# Mutations in a minibinder against NADH-quinone oxidoreductase subunit E

The target was subunit E of NADH-quinone oxidoreductase (respiratory complex I) from Actinomycetota, possibly a single domain of it.

Target sequence: MTRQAPGTRAPADVLAAVPVEERLILPCLQRIQNSFGYVTDDSVDAVAGFLNVSRAEVIGVLTYYHDLRRTPPPAVAVAVCVAEACQAQGSRSLIHDIEVDFRIAVGEQSASAPIEFAKTYCLGNCALGPAVMVNGRLVGRCDIGRVRAAVAAAQEGIR

Starting binder: SLLMEFRRESIKVLERYKETGDKEMAFLILKELFIFYSRKAKKEGKGEEEIKRYYAEMEEYLESQ

The predicted pose of the binder on its target:
């Protein structure tokens, strides 16, 4: 369970606490995100300086690794599996239904959006395709009705 | 296990590579993961050889792309 106390630390303070063996671009960015919820521009500069690497390398990792965010996370995060097995089970049709019903594009990050839909490749979930993850909760054999129900449940509380 | 964690994270890198085509960034991140898990395995006193073998397989796979 994550503490809810607000963070008052600067990015440099977070990085100073990183053990020597974890002083690599990705682990440092993960620690930043765990502390602040996402990676700010100031954090990018701090990581580059701390590790003595280029800003471009830090940004490259940040934008490459889709688990890392540059914007505040949404209240409800929905990940739709688009692996080949899930596409054969109808994930493209499900994505279309989502975009029509929610009027939200799948695969784009929006600043401060209450609901965000992303594409993902989930190992082991494709046998239950099309599979969707809502705030970390797996929902298999999904159609638009099950997505709506899972989103509504997530909006009402923490799972 | 450390090996299972390393495999899981490596697969994320490869899945993103399929979307971006950015081989250089994929190599950079995969190498960082290898260093990270090798250090942890050495500290635990086991699993280092398995992690090294898996990294070599992933490096070869990525080279072939």
């Amino acid at each position: 369970m994550t503490r809810q106390a607000p963070g008052t630390r600067a990015p440099a303070d977070v990085l100073a606490a990183v053990p020597v063996e974890e002083r690599l671009i990705l682990p440092c960015l993960q620690r930043i995100q765990n502390s602040f919820g996402y990676v700010t521009d100031d954090s990018v500069d701090a990581v580059a300086g701390f590790l003595n690497v280029s800003r471009a390398e830090v940004i490259g990792v940040l934008t490459y690794y889709h688990d890392l965010r540059r914007t505040p996370p949404p209240a409800v995060a929905v990940a739709v599996c688009v692996a080949e097995a899930c596409q054969a089970q109808g994930s493209r049709s499900l994505i279309h239904d989502i975009e029509v019903d929610f009027r939200i594009a799948v695969g784009e990050q929006s600043a401060s959006a209450p609901i965000e839909f992303a594409k993902t490749y989930c190992l082991g979930n494709c046998a239950l395709g099309p599979a969707v993850m809502v705030n970390g909760r797996l929902v298999g054999r999904c159609d638009i009705g099950r997505v709506r129900a899972a989103v509504a449940a997530a909006q009402e509380g923490i799972r | 296990s450390l090996l299972m964690e390393f495999r899981r994270e490596s697969i994320k890198v490869l899945e993103r590579y399929k979307e971006t085509g950015d081989k250089e960034m994929a190599f950079l991140i995969l190498k960082e993961l290898f260093i990270f898990y090798s250090r942890k395995a050495k500290k635990e006193g086991k699993g280092e050889e398995e992690i090294k073998r898996y990294y070599a397989e992933m490096e070869e796979y990525l080279e072939s792309q």

The target's site combined a hydrophobic stretch, Leu24 to Pro27, with Val61, Tyr64 and Tyr65. It was flanked by acidic Glu21, Glu22 and Asp67. The first two helices of the 65-residue binder faced this surface.

All structures and binding changes described here were computational predictions, not experimental observations. Each candidate was compared with the template, the best design up to that point. Below, residues are the binder's unless assigned to the target.

## p.Glu9Asp and p.Tyr17Phe

Glu9 hydrogen-bonded to target Tyr65, and Tyr17 made a backbone hydrogen bond with target Tyr64. The candidate was predicted to impair binding. Both bonds survived, but Arg16 lost its bond to the backbone of target Thr63, a possible cause.

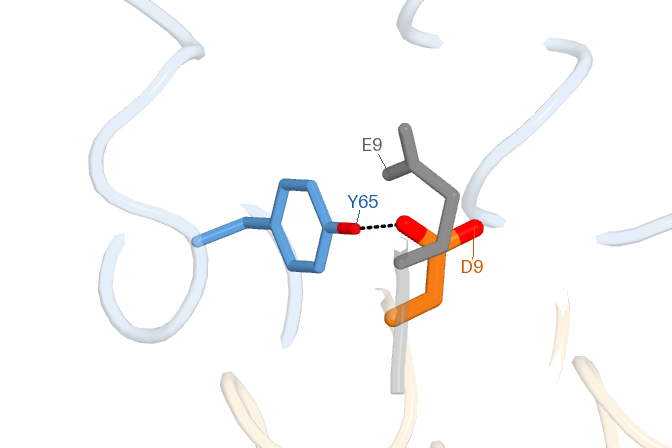
p.Glu9Asp beside target Tyr65, with the old side chain gray, the new one orange and target residues blue. Dashes in these pictures mark polar contacts in a single prediction; some don't hold up in repeat predictions, and the text doesn't count them.

## p.Ile11Gln, p.Arg16Gly, p.Ala26Gly and p.Phe36Ala

Arg16 bonded to the backbone of target Thr63 and Tyr64 and lay against the latter, which Ala26 grazed. Phe36 rested on target Glu22 and Pro27, while Ile11 had no stable partner. A predicted gain made this candidate the template. Gly16 and Ala36 only brushed the target, but Lys12, Asp22 and Lys40 now packed against target Tyr65, Tyr64 and Glu22, respectively. Removing bulk may have let the helices settle better.

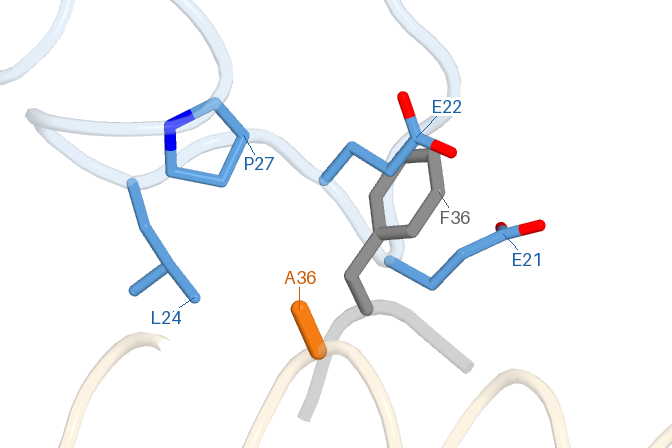
p.Phe36Ala near target Glu21, Glu22, Leu24 and Pro27.

## p.Arg8Asn, p.Lys12His, p.Asp22Glu and p.Lys43His

Lys12 and Lys43 formed salt bridges with target Asp67 and Glu21, respectively. Asp22, in a loop, touched target Tyr64, and Arg8 had no steady partner. The predicted loss was large. His12 kept a hydrogen bond to target Asp67, but His43 disengaged. Mostly neutral histidine probably substituted poorly for lysine beside these acids.

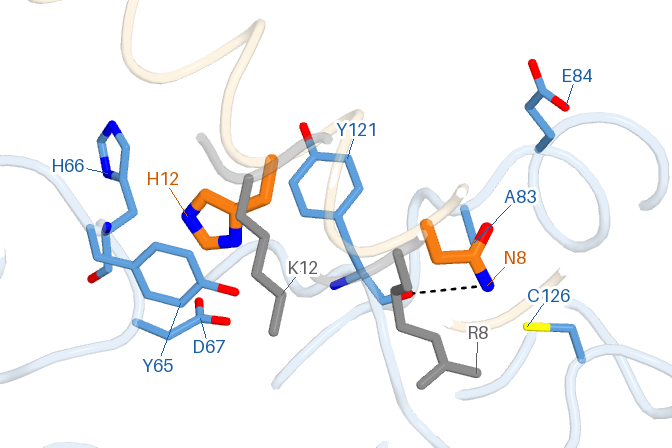
p.Lys12His and p.Arg8Asn near target Tyr65, Asp67 and Tyr121.

## p.Leu33Met and p.Lys43Asn

On helix 2, Leu33 touched target Leu26 and Lys43 paired with target Glu21. By the model, this candidate was less likely to bind. Met33 preserved its contact, but neutral Asn43 could form no salt bridge and Lys12 packed less against target Asp67; either might have contributed.

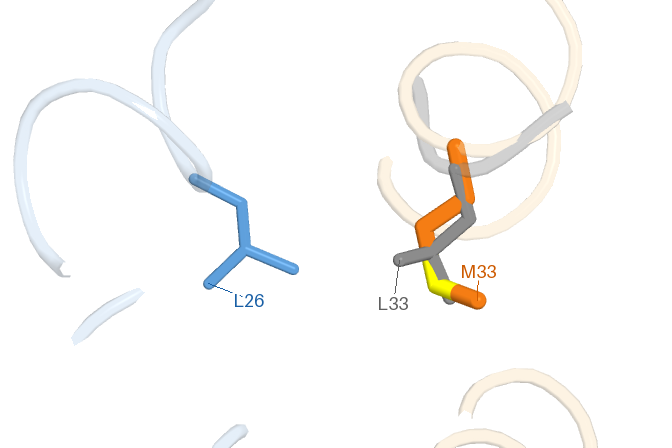
p.Leu33Met beside target Leu26.

## p.Val13Ala, p.Leu28Ala, p.Glu32Asp and p.Lys43Gly

Val13 lay against target Tyr64, Leu28 grazed target Glu57 and Val61, and Lys43 paired with target Glu21. Glu32 bonded to the backbone of target Ile25 and Leu26. The mutations were predicted to impair binding severely, and no reliable complex emerged. Every side chain shrank, and aspartate may have fallen short of that backbone.

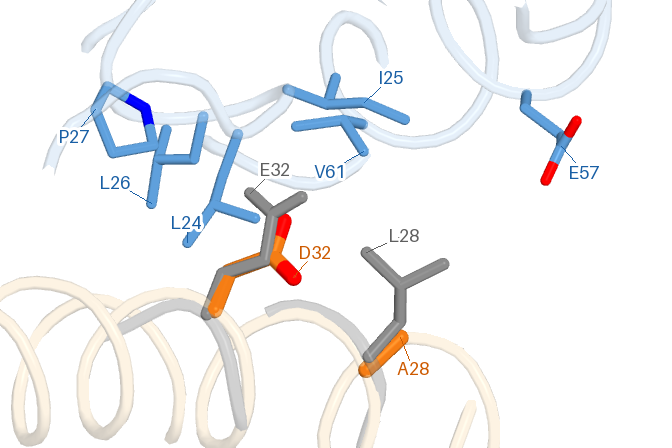
p.Glu32Asp and p.Leu28Ala near target Ile25, Leu26, Glu57 and Val61.

## p.Glu9Leu, p.Tyr17His, p.Asp22Glu and p.Ile35Leu

Glu9 bonded to target Tyr65, Tyr17 and Asp22 met target Tyr64, and Ile35 rested on target Leu24. A large predicted loss followed. The binder's placement was uncertain, leaving no contacts to explain it.

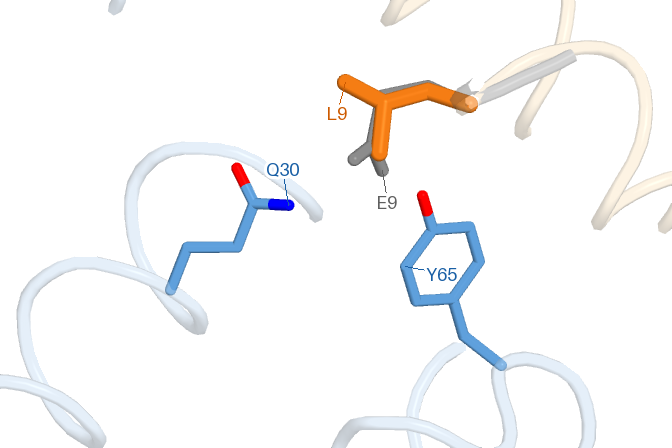
p.Glu9Leu, overlaid on the template's pose, near target Gln30 and Tyr65.

## p.Glu15Trp, p.Gly16Trp, p.Met25Gln and p.Glu32Val

Glu15 touched target Tyr121, and Gly16 skimmed target Tyr64. Met25 covered target Gly60, Val61 and Tyr64, while Glu32 held the target's backbone. The candidate was far less likely to bind, by the model, and had no dependable pose. Valine could not replace the carboxylate's hydrogen bonds, and the tryptophans may have crowded helix 1.

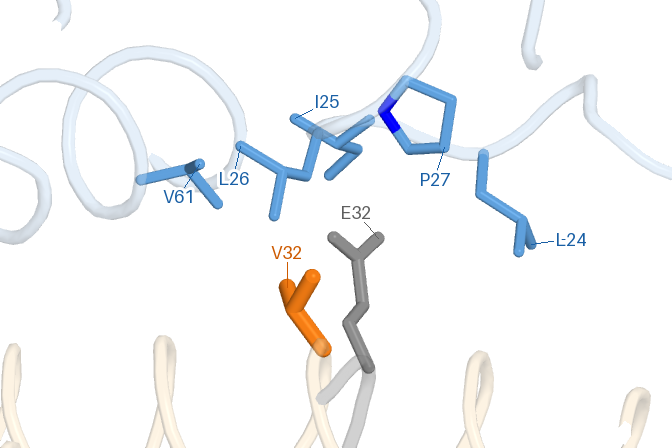
p.Glu32Val near target Leu24, Ile25, Leu26 and Pro27.

## p.Arg8Leu, p.Glu15Ile, p.Asp22Phe and p.Ile29Trp

Ile29 nestled against target Val61, Tyr64 and Tyr65. Glu15 touched target Tyr121, Asp22 touched target Tyr64, and Arg8 lacked a partner. Binding was predicted to be greatly impaired. The complex could not be modelled confidently; tryptophan was perhaps too large for central position 29.

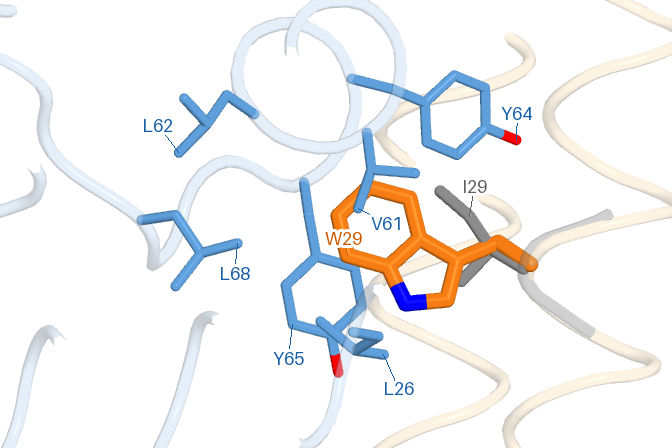
p.Ile29Trp, overlaid on the template's pose, among target Val61, Tyr64 and Tyr65.

## p.Val13Ile, p.Met25Trp, p.Leu28Asp and p.Glu32Asp

Val13 and Met25 both contacted target Tyr64, Leu28 brushed target Val61, and Glu32 bonded to the target's backbone. The result was a heavy predicted loss with no trustworthy pose. Crowding, a new acid near target Glu57 and the shortened residue 32 were all plausible causes.

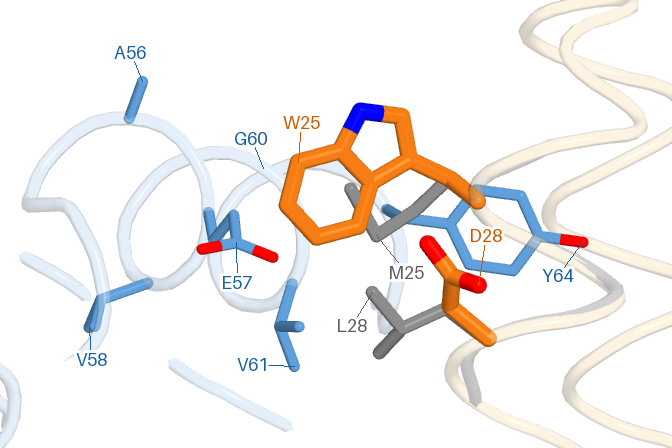
p.Met25Trp and p.Leu28Asp, overlaid on the template's pose, near target Glu57, Val61 and Tyr64.

## p.Glu9Ile, p.Lys12Trp, p.Asp22Phe and p.Gly26Trp

Glu9 bonded to target Tyr65, Lys12 paired with target Asp67, and Asp22 and Gly26 bordered target Tyr64. By the model, binding became much less likely, and the docking was unresolved. Hydrophobic bulk probably suited these polar or tight positions poorly.

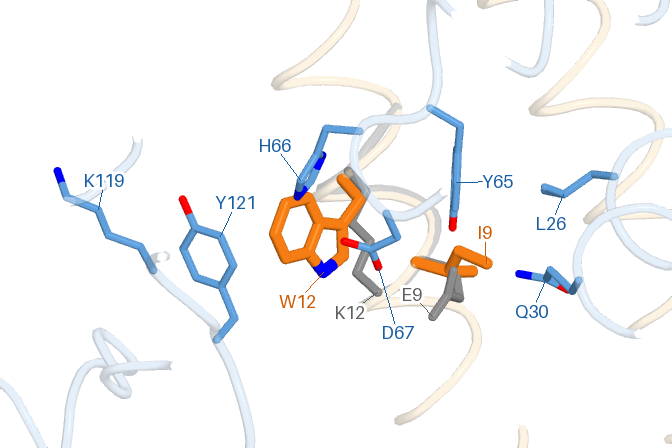
p.Lys12Trp and p.Glu9Ile, overlaid on the template's pose, near target Gln30, Tyr65 and Asp67.

## p.Glu9Ala and p.Lys40Arg

Glu9 bonded to target Tyr65, and Lys40 formed a salt bridge with target Glu22. The pair was predicted to improve binding and was carried into the template. Ala9 made a backbone hydrogen bond with target Tyr65, Arg40 retained the bridge, and Glu19 gained a bond to target His66. Arginine's broad guanidinium group may have suited the acid, although neither mutation was tested alone.

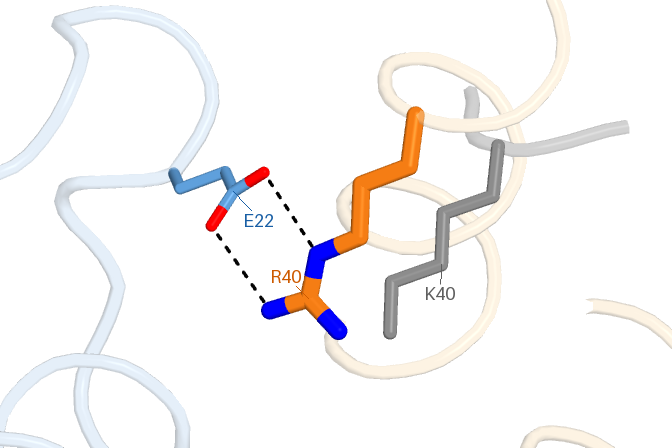
p.Lys40Arg beside target Glu22.

## p.Gly16Gln, p.Ile29Phe, p.Glu32Arg and p.Arg40Glu

Gly16 and Ile29 adjoined target Tyr64, Glu32 held the target's backbone, and Arg40 paired with target Glu22. The predicted loss was severe, with no credible binding mode. The charge reversals were likely contributors, since arginine could not accept backbone hydrogen bonds and Glu40 would face another acid.

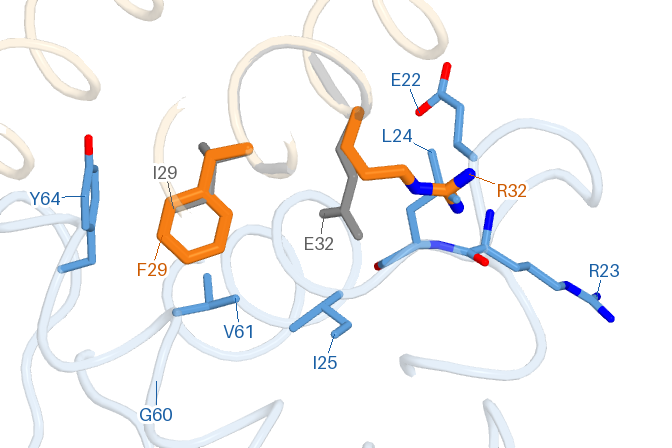
p.Glu32Arg and p.Ile29Phe, overlaid on the template's pose, near target Leu24, Ile25, Val61 and Tyr64.

## p.Glu19Pro, p.Asp22Glu, p.Arg39Asp and p.Arg40Phe

Glu19 bonded to target His66 and Asp22 touched target Tyr64. Arg39 bridged to target Glu21 and Glu22, sharing the latter with Arg40. These mutations were predicted to impair binding sharply, leaving the pose uncertain. The acidic loop presumably missed its positive partners, and proline may have disturbed helix 1.

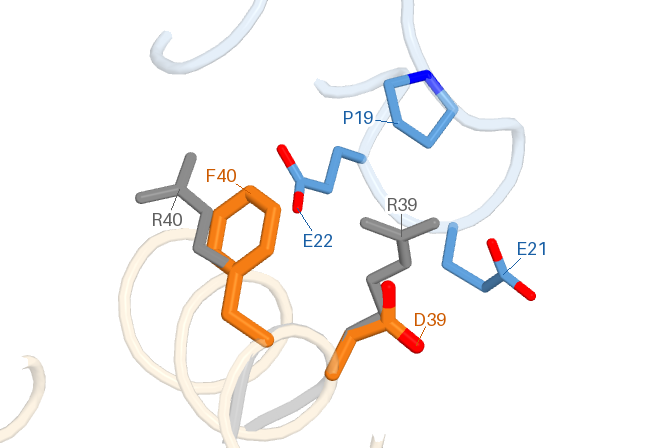
p.Arg39Asp and p.Arg40Phe, overlaid on the template's pose, near target Pro19, Glu21 and Glu22.

## p.Lys12Tyr, p.Tyr17Trp, p.Lys18Tyr and p.Glu32Met

Lys12 paired with target Asp67, Tyr17 had its backbone bond with target Tyr64, Lys18 was unengaged, and Glu32 bonded to target Ile25 and Leu26. The candidate was much less likely to bind, by the model. Tyr12 hydrogen-bonded to target Asp67, Tyr18 reached target Tyr121, and Met32 lay along target Leu24 to Pro27. This packing apparently could not offset losing the salt bridge, the Glu32 bonds and Val13's packing against target Tyr64.

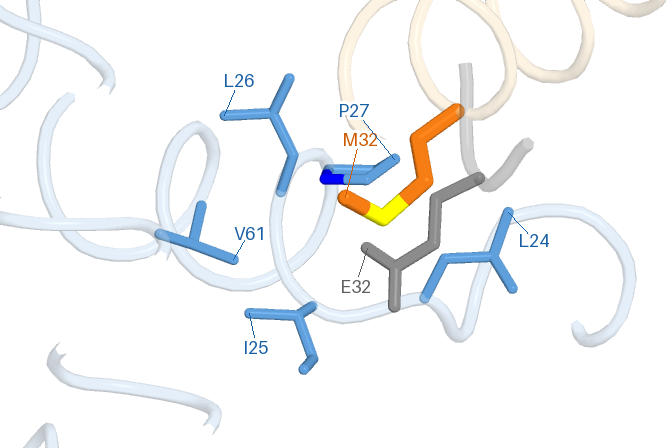
p.Glu32Met against target Leu24, Ile25, Leu26 and Pro27.

## p.Ala9Asp and p.Ala56Glu

Ala9 had a backbone hydrogen bond with target Tyr65; Ala56, on helix 3, had no target partner. A large loss was predicted. Asp9 actually added contact with target Tyr65 and Glu56 stayed clear, so the contacts did not explain the result.

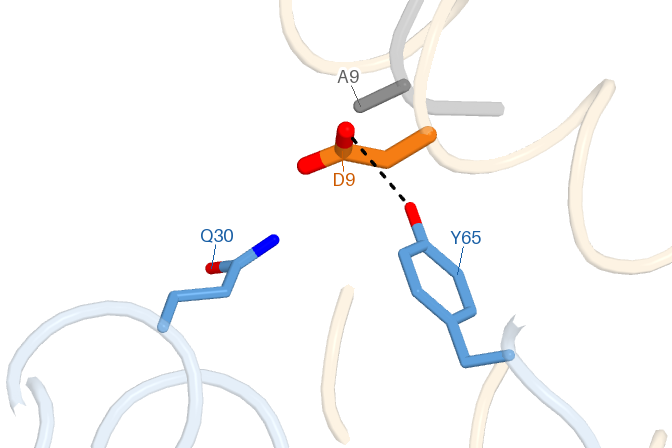
p.Ala9Asp near target Gln30 and Tyr65.

## p.Ala9Asp, p.Tyr17Phe, p.Gly26Ala and p.Ile29Leu

Ala9 and Tyr17 made backbone bonds with target Tyr65 and Tyr64, respectively. Gly26 grazed target Tyr64, and Ile29 touched both tyrosines and target Val61. The candidate was more likely to bind, by the model, and became the template. Asp9 reached target Gln30, Leu29 exchanged target Tyr65 for Leu26, Val13 picked up target Tyr65, and Ala36 met target Pro27. This repacking may have outweighed Arg40's approach to the like-charged target Arg31. Asp9 and Phe17 had both appeared in earlier predicted losses, so their value seemed to depend on context.

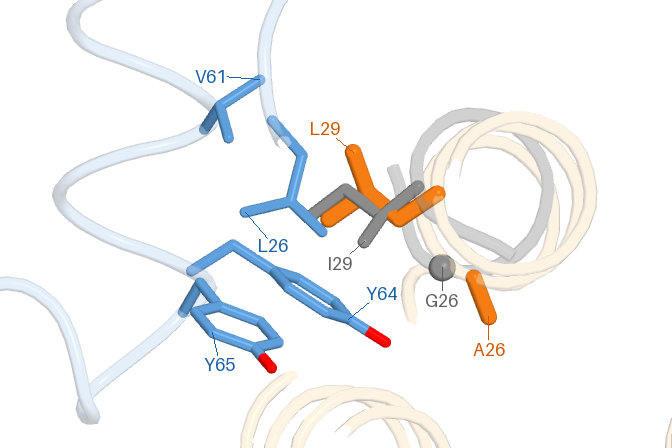
p.Ile29Leu and p.Gly26Ala among target Leu26, Val61, Tyr64 and Tyr65.

## p.Gly16Ile and p.Phe17Tyr

Gly16 only skimmed target Tyr64, with which Phe17 made a backbone bond. The mutations were predicted to impair binding greatly. Ile16 pressed on target Tyr64, Tyr65, His66 and Tyr121, and Lys43 regained target Glu21. However, Asp9 lost its hydrogen bonds and Val13 left target Tyr65, suggesting that isoleucine had wedged helix 1 away.

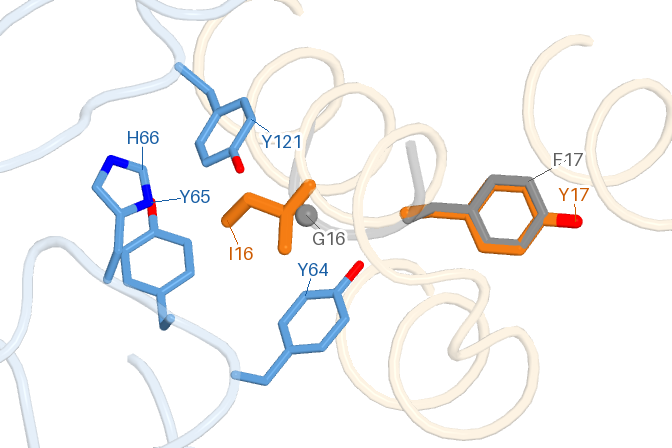
p.Gly16Ile and p.Phe17Tyr near target Tyr64, Tyr65, His66 and Tyr121, with the template overlaid on the new pose.

## p.Asp9Glu and p.Ala36Arg

Asp9 bonded to target Gln30 and Tyr65, while Ala36 rested on target Glu22 and Pro27. This candidate brought a predicted loss. Arg36 kept only target Pro27, Glu9 disengaged, and Lys12 lost target Tyr65 and Asp67. The longer side chains probably caused the accompanying shift in pose, which new contacts along helix 2 did not redeem.

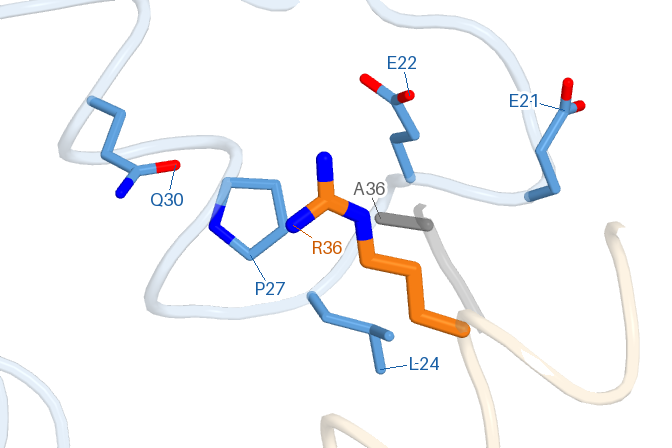
p.Ala36Arg near target Glu22, Leu24 and Pro27.

## p.Asp9His, p.Val13Trp, p.Met25Lys and p.Glu32Val

Asp9 bonded to target Gln30 and Tyr65, Val13 and Met25 flanked target Tyr64, and Glu32 held the target's backbone. By the model, the candidate was far less likely to bind, and it could not be placed reliably. Added bulk, a charge on hydrophobic surface and lost hydrogen bonds could each have contributed.

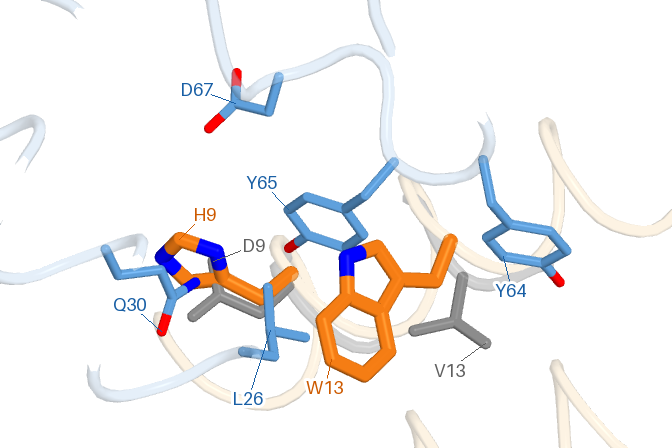
p.Val13Trp and p.Asp9His, overlaid on the template's pose, near target Gln30, Tyr64 and Tyr65.

## The resulting design

The best design was the last template, which differed from the start by p.Glu9Asp, p.Ile11Gln, p.Arg16Gly, p.Tyr17Phe, p.Ile29Leu, p.Phe36Ala and p.Lys40Arg. Its interface was modelled confidently, with a large predicted gain over the starting binder.

Final binder: SLLMEFRRDSQKVLEGFKETGDKEMAFLLLKELFIAYSRRAKKEGKGEEEIKRYYAEMEEYLESQ

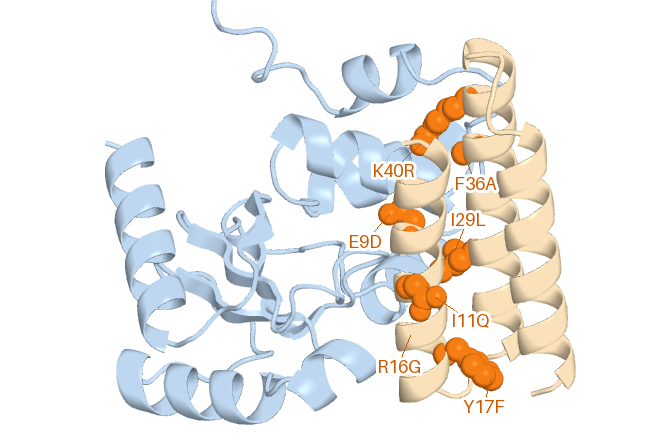
The final complex, with the target pale blue, the binder pale orange and side chains that differ from the start as orange spheres.

Because mutations always came in groups, the preferences at individual positions remained inferences. The predictions favored moderate hydrophobic side chains at the center: Val13, Met25 and Leu29 around target Tyr64, with Leu33 and Ile35 on target Leu26 and Leu24. They also favored Glu32 against the backbone of target Ile25 and Leu26; every candidate replacing it suffered a large predicted loss.

At the edges, they favored positive residues opposite the target's acids, namely Lys12 for target Asp67 and Arg39 and Arg40 for target Glu21 and Glu22. Asp9 could reach target Gln30 in the final setting, and Glu19 bonded to target His66. Positions 16, 26 and 36 fared best when small. The predictions argued against bulk at those positions, large aromatics in the center and removal of the paired charges, even where a candidate added contacts.